Fitting an antibody to a Bacteroidota N-acetyltransferase

The site on this N-acetyltransferase poses a problem of mixed chemistry. Greasy side chains lie among lysines, an arginine and several acids, so a binder must cover the hydrophobic patches without stranding the charged groups beside them. The binder here is an antibody Fv. All structures and outcomes below are model predictions, untested by experiment.

Target sequence: MKEAFNDIPLRNNKADNRFEMTFENYVSFIEYDQAGDTVSLLHTEVDPALEGKGVGTALVEKVLTEIEKREGKLIPLCPFVVAYIKRHPEWERLIVA

Starting Fv: VH: QVQLQESGPGLVAPSQSLSITCTVSGFSLTKFNVNWVRQPPGKGLEWLGMINYKGSASYNSALKSRLSISKDNSKSQVFLKMNSLHTDDTARYYCARGGFFETSYWGQGTTLTVSS VL: DIVLTQSPASLSASVGETVTITCRASGNRIFNLAWYQQKQGKSPQLLVYYASFLVDGVPSRFSGSGSGTQYSLKINSLQPEDFGSYYCQHYDYDVATFGGGTKLEIK

Predicted complex (target, then binder):
């Protein structure tokens, strides 16, 4: 994750079941479903205006870190999250296999 | 380069205990879970247990009373111990990392023969 | 614990044939069903995850399908390198189970 994103807060929008990050006035998010301690990551959206800036990568890293911090388990259904984990395979440690 | 290598005693008498060491390189045991799997000659794969990155272990329920998995993160080693061996425990024993979305990494396995 | 029953236990087929291997689960709470290939004298290798997704680099002649308690692995147009043993696998949190295996031999 680029250092530019270190201090940007991750928001848990429980009303819409989305983890959100605002960067340069654009909101990017990962939609989720939660059952007990298990979080399914369903869909990732990064505003097209932020393409190529690493916002999506930072968002996934922040979400996975938050799930781990809360001692949650992960079901990565979103293709963007799956691709991220393929590049950073240590995050497989959270997956409910 | 990710590698796992098992080492064990080869031959053990019934009723004695098995100790096998899995030495890993190319990744940290503080970031990855490691599984143990065995395969009797000519038979299928049997999952034995897993130790997670935090050091908690889980086990095959049928074998749980006889199994112990532990690790030493600083030595990059995972340990499998099995008590009260029977001839039915004769198998090739593997340690393995990952395998959810990519090719899994397995050791070559080490053969244990339980015979008097 | 979930029990995975594979069939057939063994299968003979010729190069160019299409085969289907099945895996039946004793319970219907399967989150992730995987398929592994093991060639003679080698360690197992993952082919399929989430019942139907191919690991990168696995030839498209392999396809997985199924849900609930019934799962299948299909291999179209068998090649010489496809002969070996195939296992389904399920994880349930910290516990995993393999099916009994299917040995695929050249006819």
């Amino acid at each position: 994750m680029k250092e530019a994103f270190n201090d940007i807060p991750l928001r848990n929008n429980k009303a819409d079941n989305r983890f959100e990050m605002t960067f340069e006035n654009y909101v990017s998010f990962i939609e989720y479903d939660q059952a007990g301690d298990t979080v399914s990551l369903l869909h990732t959206e990064v505003d097209p205006a932020l393409e190529g800036k690493g916002v999506g990568t930072a968002l996934v890293e922040k979400v996975l870190t938050e799930i781990e911090k809360r001692e949650g388990k992960l079901i990565p259904l979103c293709p963007f999250v799956v691709a991220y984990i393929k590049r950073h395979p240590e995050w497989e440690r959270l997956i409910v296999a | 380069q990710v590698q796992l290598q098992e080492s064990g005693p080869g031959l053990v008498a019934p009723s004695q205990s098995l100790s096998i060491t899995c030495t890993v390189s190319g990744f940290s045991l503080t970031k990855f879970n490691v599984n143990w799997v065995r395969q009797p000659p000519g038979k299928g794969l049997e999952w034995l247990g897993m130790i997670n990155y935090k050091g908690s272990a889980s086990y095959n329920s049928a074998l749980k009373s006889r199994l112990s998995i532990s690790k030493d993160n600083s030595k990059s080693q995972v340990f499998l111990k099995m008590n009260s061996l029977h001839t039915d425990d004769t198998a090739r024993y593997y340690c393995a990392r990952g395998g959810f979305f990519e090719t899994s990494y397995w050791g070559q396995g080490t053969t244990l023969t339980v015979s008097s | 614990d979930i029990v995975l029953t594979q069939s057939p236990a063994s299968l003979s087929a010729s190069v160019g044939e299409t085969v289907t291997i099945t895996c039946r689960a004793s319970g219907n709470r399967i989150f992730n069903l995987a398929w592994y290939q093991q060639k003679q004298g080698k360690s197992p290798q993952l082919l399929v995850y989430y019942a139907s997704f191919l690991v990168d680099g696995v030839p498209s002649r392999f396809s997985g399908s199924g849900s609930g308690t019934q799962y299948s692995l299909k291999i179209n147009s068998l090649q010489p390198e496809d002969f070996g043993s195939y296992y389904c696998q399920h994880y349930d949190y910290d516990v995993a189970t393999f099916g009994g295996g299917t040995k695929l031999e050249i006819k």

Binder residues carry H: for the heavy chain or L: for the light, target residues have no prefix, and numbering is sequential along each chain. Each mutant is made from the baseline, the best design so far, and compared with it.

We begin with H:N33W and H:K54R. H:Asn33, in CDR-H1, packs on Arg93 and hydrogen bonds to its backbone, while H:Lys54 in CDR-H2 only grazes Glu71. The mutant is predicted to bind the target far worse. It has no reliable pose, so we cannot read new contacts, but an indole may be too bulky where a small amide meets the backbone.

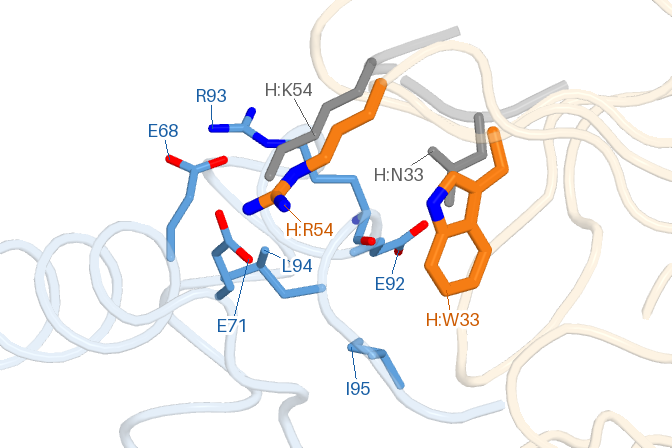
H:N33W and H:K54R laid onto the earlier design's pose near Glu68, Glu71 and Arg93, with old side chains gray, new ones orange and target residues blue. In every panel, a dashed line is a polar contact in that particular model; the discussion ignores those that don't recur across predictions.

Next come H:F101Y and L:N32H. H:Phe101, in CDR-H3, sits among Pro76, Val82, Ile85, Lys86 and Ile95, and L:Asn32 in CDR-L1 rests on Ala97. This binder is likely much looser than the baseline, and the model cannot place it with confidence. Burying a hydroxyl in that largely nonpolar pocket could be costly, though the histidine may contribute.

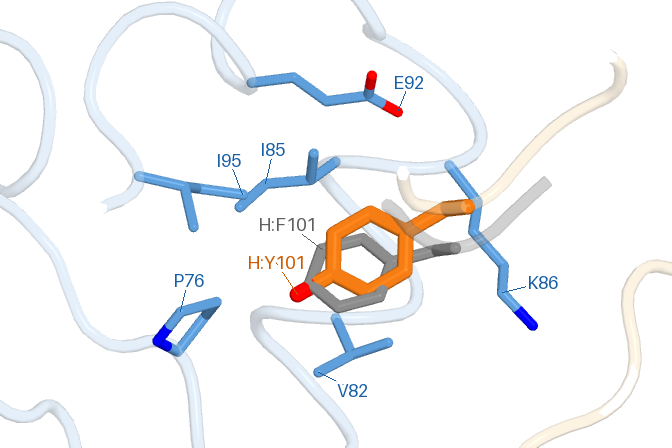
H:F101Y with Pro76, Val82, Ile85, Lys86 and Ile95.

H:F101P changes the same pocket residue, together with H:Y53L in CDR-H2, where the tyrosine hydrogen bonds to Glu68 and lies against it and Arg93. With these substitutions, predicted affinity falls steeply. No dependable pose emerges. Proline probably cannot fill the pocket, and leucine cannot make the hydrogen bond.

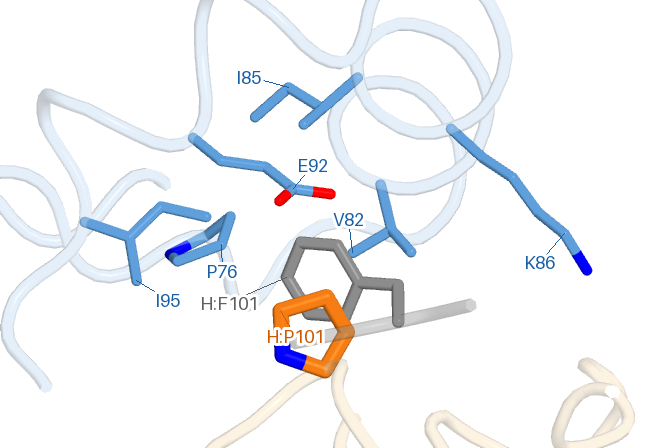
H:F101P with Pro76, Val82, Ile85, Lys86 and Ile95.

H:E102S and L:D94Y each remove an acid. H:Glu102, in CDR-H3, brushes Lys86 and Pro89, and L:Asp94 in CDR-L3 has no steady partner. The pair is predicted to benefit binding. L:Tyr94 now packs on Lys73, the serine makes no lasting contact, and H:Asn33 loses its hydrogen bond. The gain may come from laying a ring against the lysine, or from shedding charge near the target's own acids. Both substitutions enter the baseline.

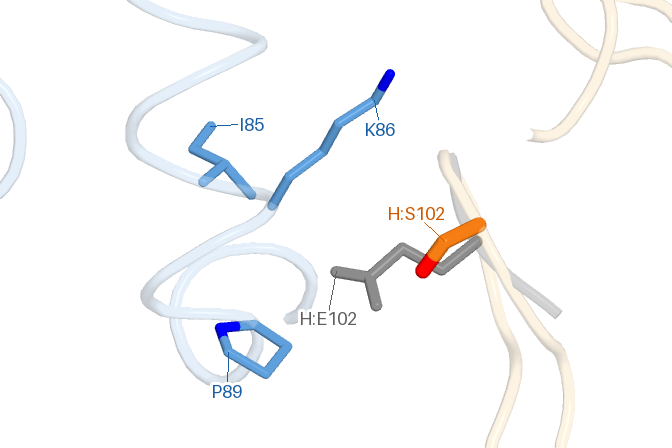
H:E102S with Ile85, Lys86 and Pro89.

L:F31Y and L:Y91G alter two light-chain aromatics, L:Phe31 of CDR-L1, which now lies on Ile75, and L:Tyr91 of CDR-L3, which lies on Ala97. One would expect this mutant to bind more tightly. L:Tyr31 reaches both Ile75 and Val96, while the glycine just skims Val96 and Ala97. H:Asn33 regains its hydrogen bond, H:Tyr53 picks up Leu94 and H:Phe100 picks up Ala97, although H:Lys31 loses its backbone bond to Arg93. Perhaps removing a ring lets the Fv settle around the target's C-terminus. Both are carried forward.

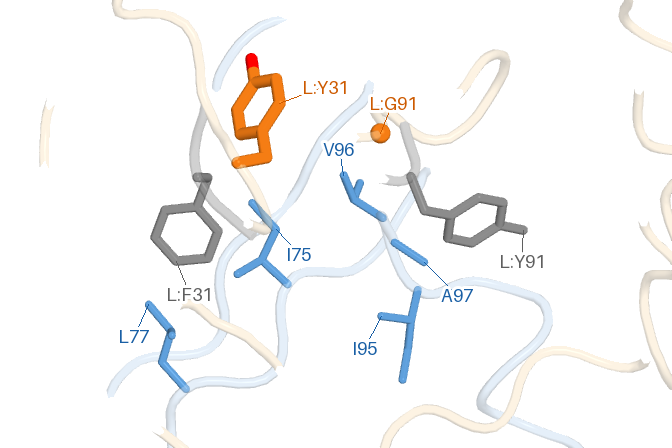
L:F31Y and L:Y91G with Ile75, Val96 and Ala97.

Now take H:F100I with L:D92F. H:Phe100, in CDR-H3, covers Glu92, Ile95 and Ala97 and bonds to Glu92 through its backbone, whereas L:Asp92 in CDR-L3 is only lightly in touch with Val96 and Ala97. The mutant is predicted to bind worse. Isoleucine keeps the backbone bond but gives up Ala97, and L:Phe92 merely grazes that residue. L:Tyr93 loses its hold on Arg93 and Leu94, and L:Tyr94 its hydrogen bond to Asp37, which suggests a disturbed CDR-L3.

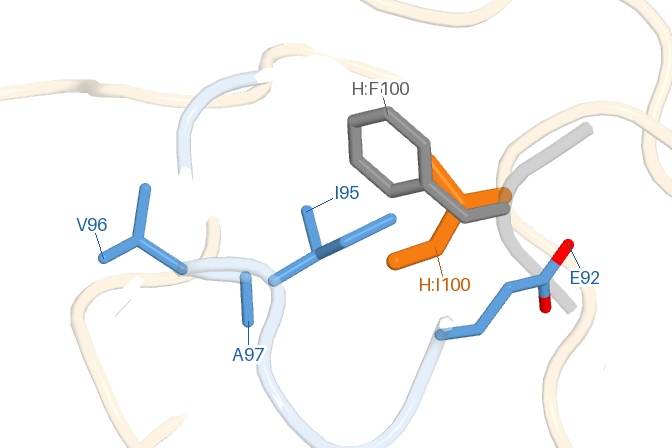
H:F100I with Glu92, Ile95, Val96 and Ala97.

H:N33P and H:F100K replace the amide that bonds to the Arg93 backbone and the ring over Ile95 and Ala97. The binder is likely far looser than the baseline, with no trustworthy pose. Proline cannot donate that hydrogen bond, and lysine brings a charge to a partly greasy surface; either could be responsible.

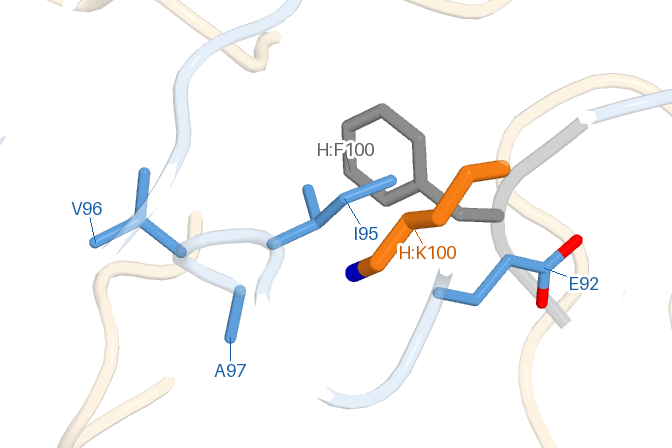
H:F100K with Glu92, Ile95, Val96 and Ala97.

H:Y53F removes the hydroxyl that bonds to Glu68, and L:Y50H shrinks a CDR-L2 ring lying across Ile75, Pro76 and Leu77. Modelled affinity falls. H:Phe53 preserves the packing without the hydrogen bond, L:His50 hardly reaches Pro76 and Leu77, and H:Phe100 loses its bond to Glu92. Both the polar contact and the hydrophobic cover plausibly matter.

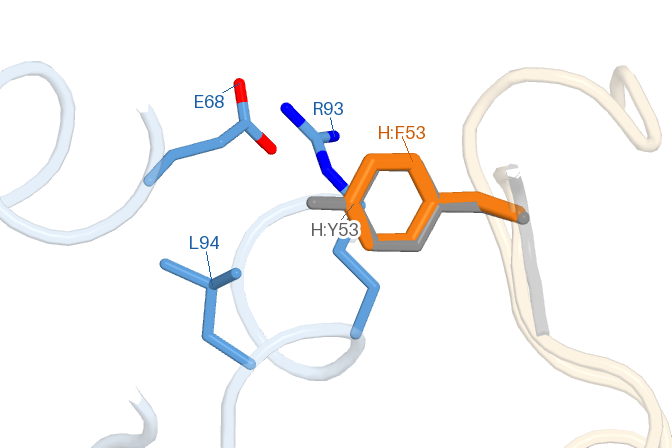
H:Y53F with Glu68, Arg93 and Leu94.

In H:K31Q with L:Y93E, the old CDR-H1 lysine rests on Glu90, and the old tyrosine packs on Lys73 and Leu94 while bonding to the Arg93 backbone. The pair is likely detrimental to binding, by the model's account. Glutamine still rests on Glu90, but L:Glu93 gives up the tyrosine's contacts and sits near Asp37, where repulsion is probable. The bond from L:Tyr94 to Asp37 also goes, as does H:Phe100's contact with Ala97.

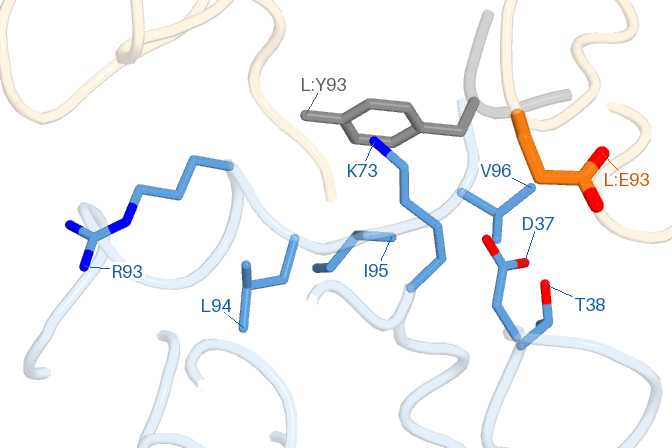
L:Y93E with Asp37, Lys73, Arg93 and Leu94.

H:S102T and L:D92G change residues at the margin, the serine just touching Glu92 and the aspartate just touching Val96 and Ala97. One would expect weaker binding from this mutant. Threonine does gain packing on Lys86 and a hydrogen bond to Glu92, and H:Lys31 recovers its bond to Arg93. But L:Tyr50 leaves Pro76 and L:Tyr94 loses Asp37, so glycine, which only skims Ala97, may loosen the light-chain side.

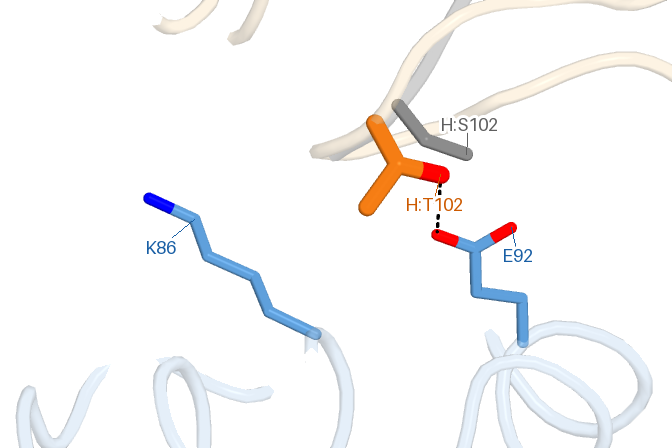
H:S102T with Lys86 and Glu92.

H:Y53W and L:Y94H swap the tyrosines that hydrogen bond to Glu68 and Asp37, respectively. This mutant is predicted to bind far worse. Tryptophan packs on Glu68, Arg93 and Leu94 without the bond, and histidine holds neither Asp37 nor Lys73. L:Tyr93 also lets go of Arg93 and Leu94, though H:Lys31 bonds to Arg93 again. Tyrosine's reach and hydroxyl seem suited to these carboxylates.

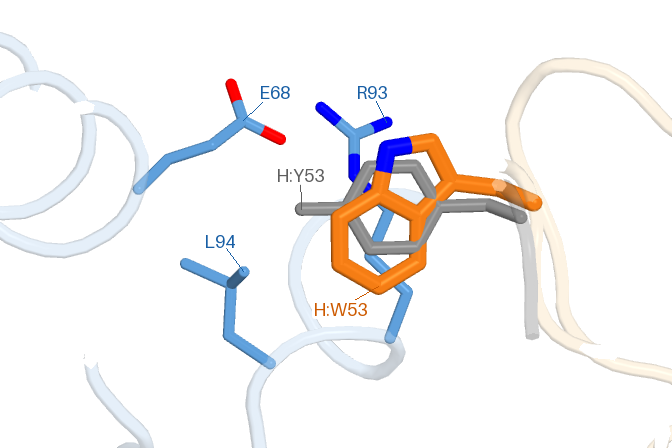
H:Y53W with Glu68, Arg93 and Leu94.

L:D92T and L:Y93D replace the aspartate beside Val96 and Ala97 and the ring spanning Lys73, Arg93 and Leu94. The binder is likely looser than the baseline. Threonine grazes Ala97, and L:Asp93 finds no steady partner. As with glutamate at this position, the loss of the tyrosine's contacts is the simplest explanation.

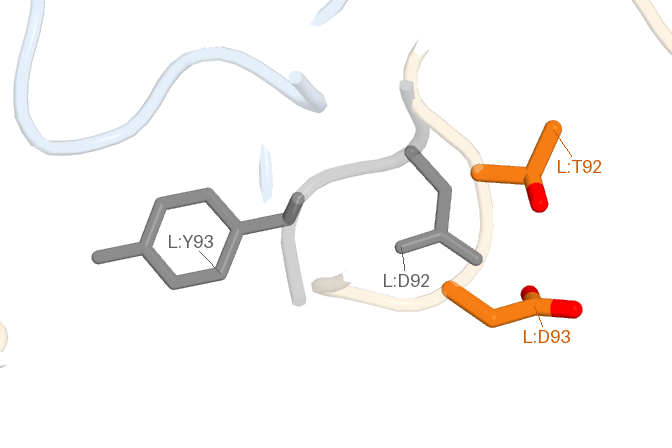
L:Y93D and L:D92T, with the old binder laid onto the new pose and no target residue near enough to draw.

L:Y50I and L:D92Q revisit the ring over Ile75, Pro76 and Leu77 and the aspartate near the C-terminus. Computed affinity drops. Isoleucine misses Ile75, and glutamine is as marginal as aspartate was. L:Tyr31 gains Thr38 and L:Asn32 trades Ala97 for a bond to the Val96 backbone, but L:Tyr93 loses Lys73 and Arg93. Like histidine, isoleucine may be too small for this patch.

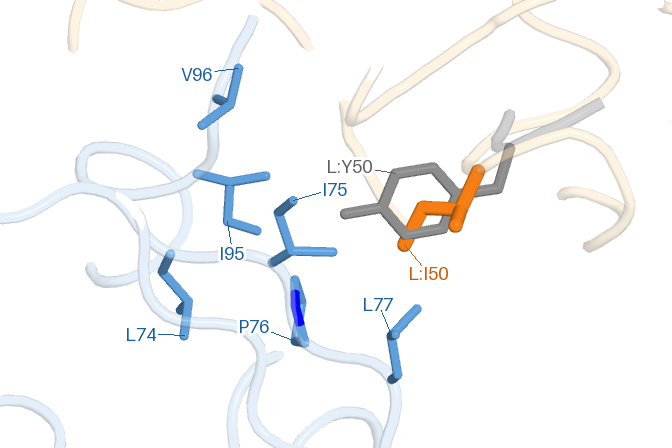
L:Y50I with Ile75, Pro76 and Leu77.

H:F100I returns, this time with L:I30N. The phenylalanine covers Glu92, Ile95 and Ala97, and L:Ile30 in CDR-L1 has no stable contact. The combination is predicted to be beneficial. H:Ile100 keeps the backbone bond to Glu92 and packs on Ala97, L:Asn30 stays off the target, and L:Phe53 in CDR-L2 gains Leu77. These contacts do not readily explain the gain. Since H:F100I appears in both a weaker and a stronger mutant, its partner substitution evidently matters. This mutant becomes the baseline.

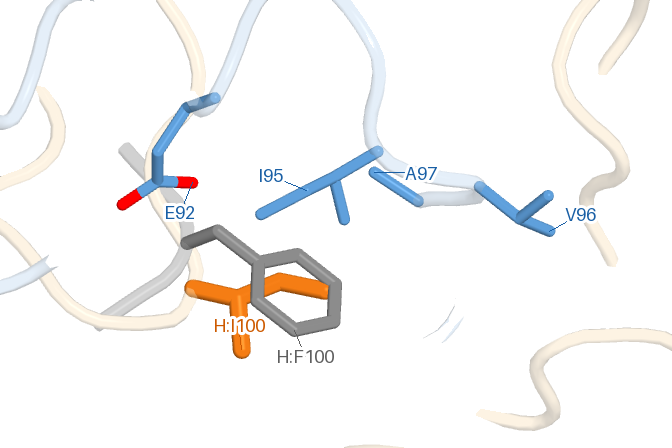
H:F100I with Glu92, Ile95, Val96 and Ala97.

H:N33H and L:F53S replace the amide at Arg93 and the ring newly resting on Leu77. One would expect much weaker binding. Histidine keeps the asparagine's contacts and H:Ile100 gains packing on Glu92, but serine loses Leu77, L:Tyr50 slips off Ile75 and Pro76, and H:Tyr53 leaves Leu94. That points toward lost hydrophobic cover from CDR-L2, although the larger histidine could also shift the fit.

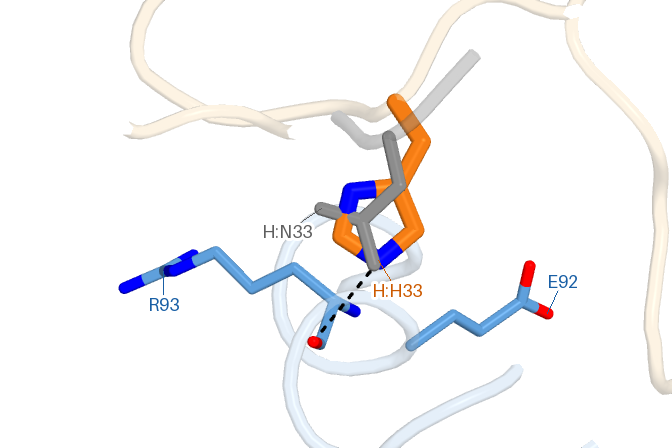
H:N33H with Glu92 and Arg93.

The best design overall carries H:F100I, H:E102S, L:I30N, L:F31Y, L:Y91G and L:D94Y. It is predicted to bind far better than the start, with a confidently modelled interface.

Final Fv: VH: QVQLQESGPGLVAPSQSLSITCTVSGFSLTKFNVNWVRQPPGKGLEWLGMINYKGSASYNSALKSRLSISKDNSKSQVFLKMNSLHTDDTARYYCARGGIFSTSYWGQGTTLTVSS VL: DIVLTQSPASLSASVGETVTITCRASGNRNYNLAWYQQKQGKSPQLLVYYASFLVDGVPSRFSGSGSGTQYSLKINSLQPEDFGSYYCQHGDYYVATFGGGTKLEIK

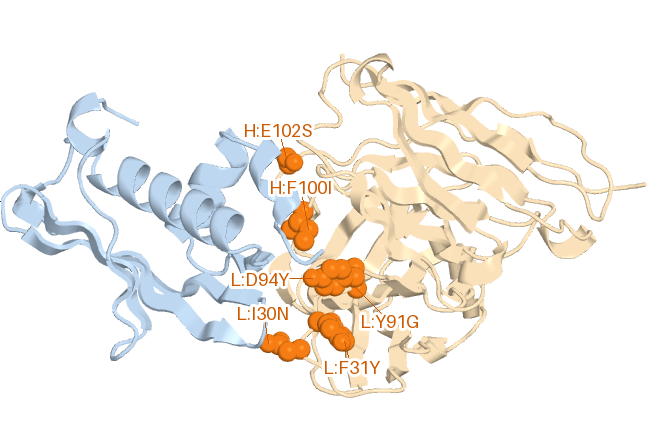
The final complex, with the target pale blue, the binder pale orange and side chains that differ from the start as orange spheres.

Because substitutions came in pairs, what this target wants is an inference. The predictions favor H:Phe101 in the pocket formed by Pro76, Val82, Ile85, Lys86 and Ile95, and aromatic cover from L:Tyr50 and L:Phe53 over the stretch from Ile75 to Leu77. They favor tyrosines where a ring can pack while a hydrogen bond forms: H:Tyr53 at Glu68, L:Tyr93 at the Arg93 backbone and L:Tyr94 at Asp37. The small amide of H:Asn33 suits the Arg93 backbone, while a hydrophobic residue at H:100 and serine at H:102 suit the CDR-H3 stretch that bonds to Glu92. L:Asp56 supplies a salt bridge to Lys86, though it was never varied.

The predictions argue against tyrosine or proline at H:101, bulk or proline at H:33, lysine at H:100, acids at L:93 and smaller side chains over Leu77. L:Asp92 is also best left alone: it scarcely meets the target, yet every mutant that replaces it is predicted to bind more weakly, perhaps because it helps shape CDR-L3.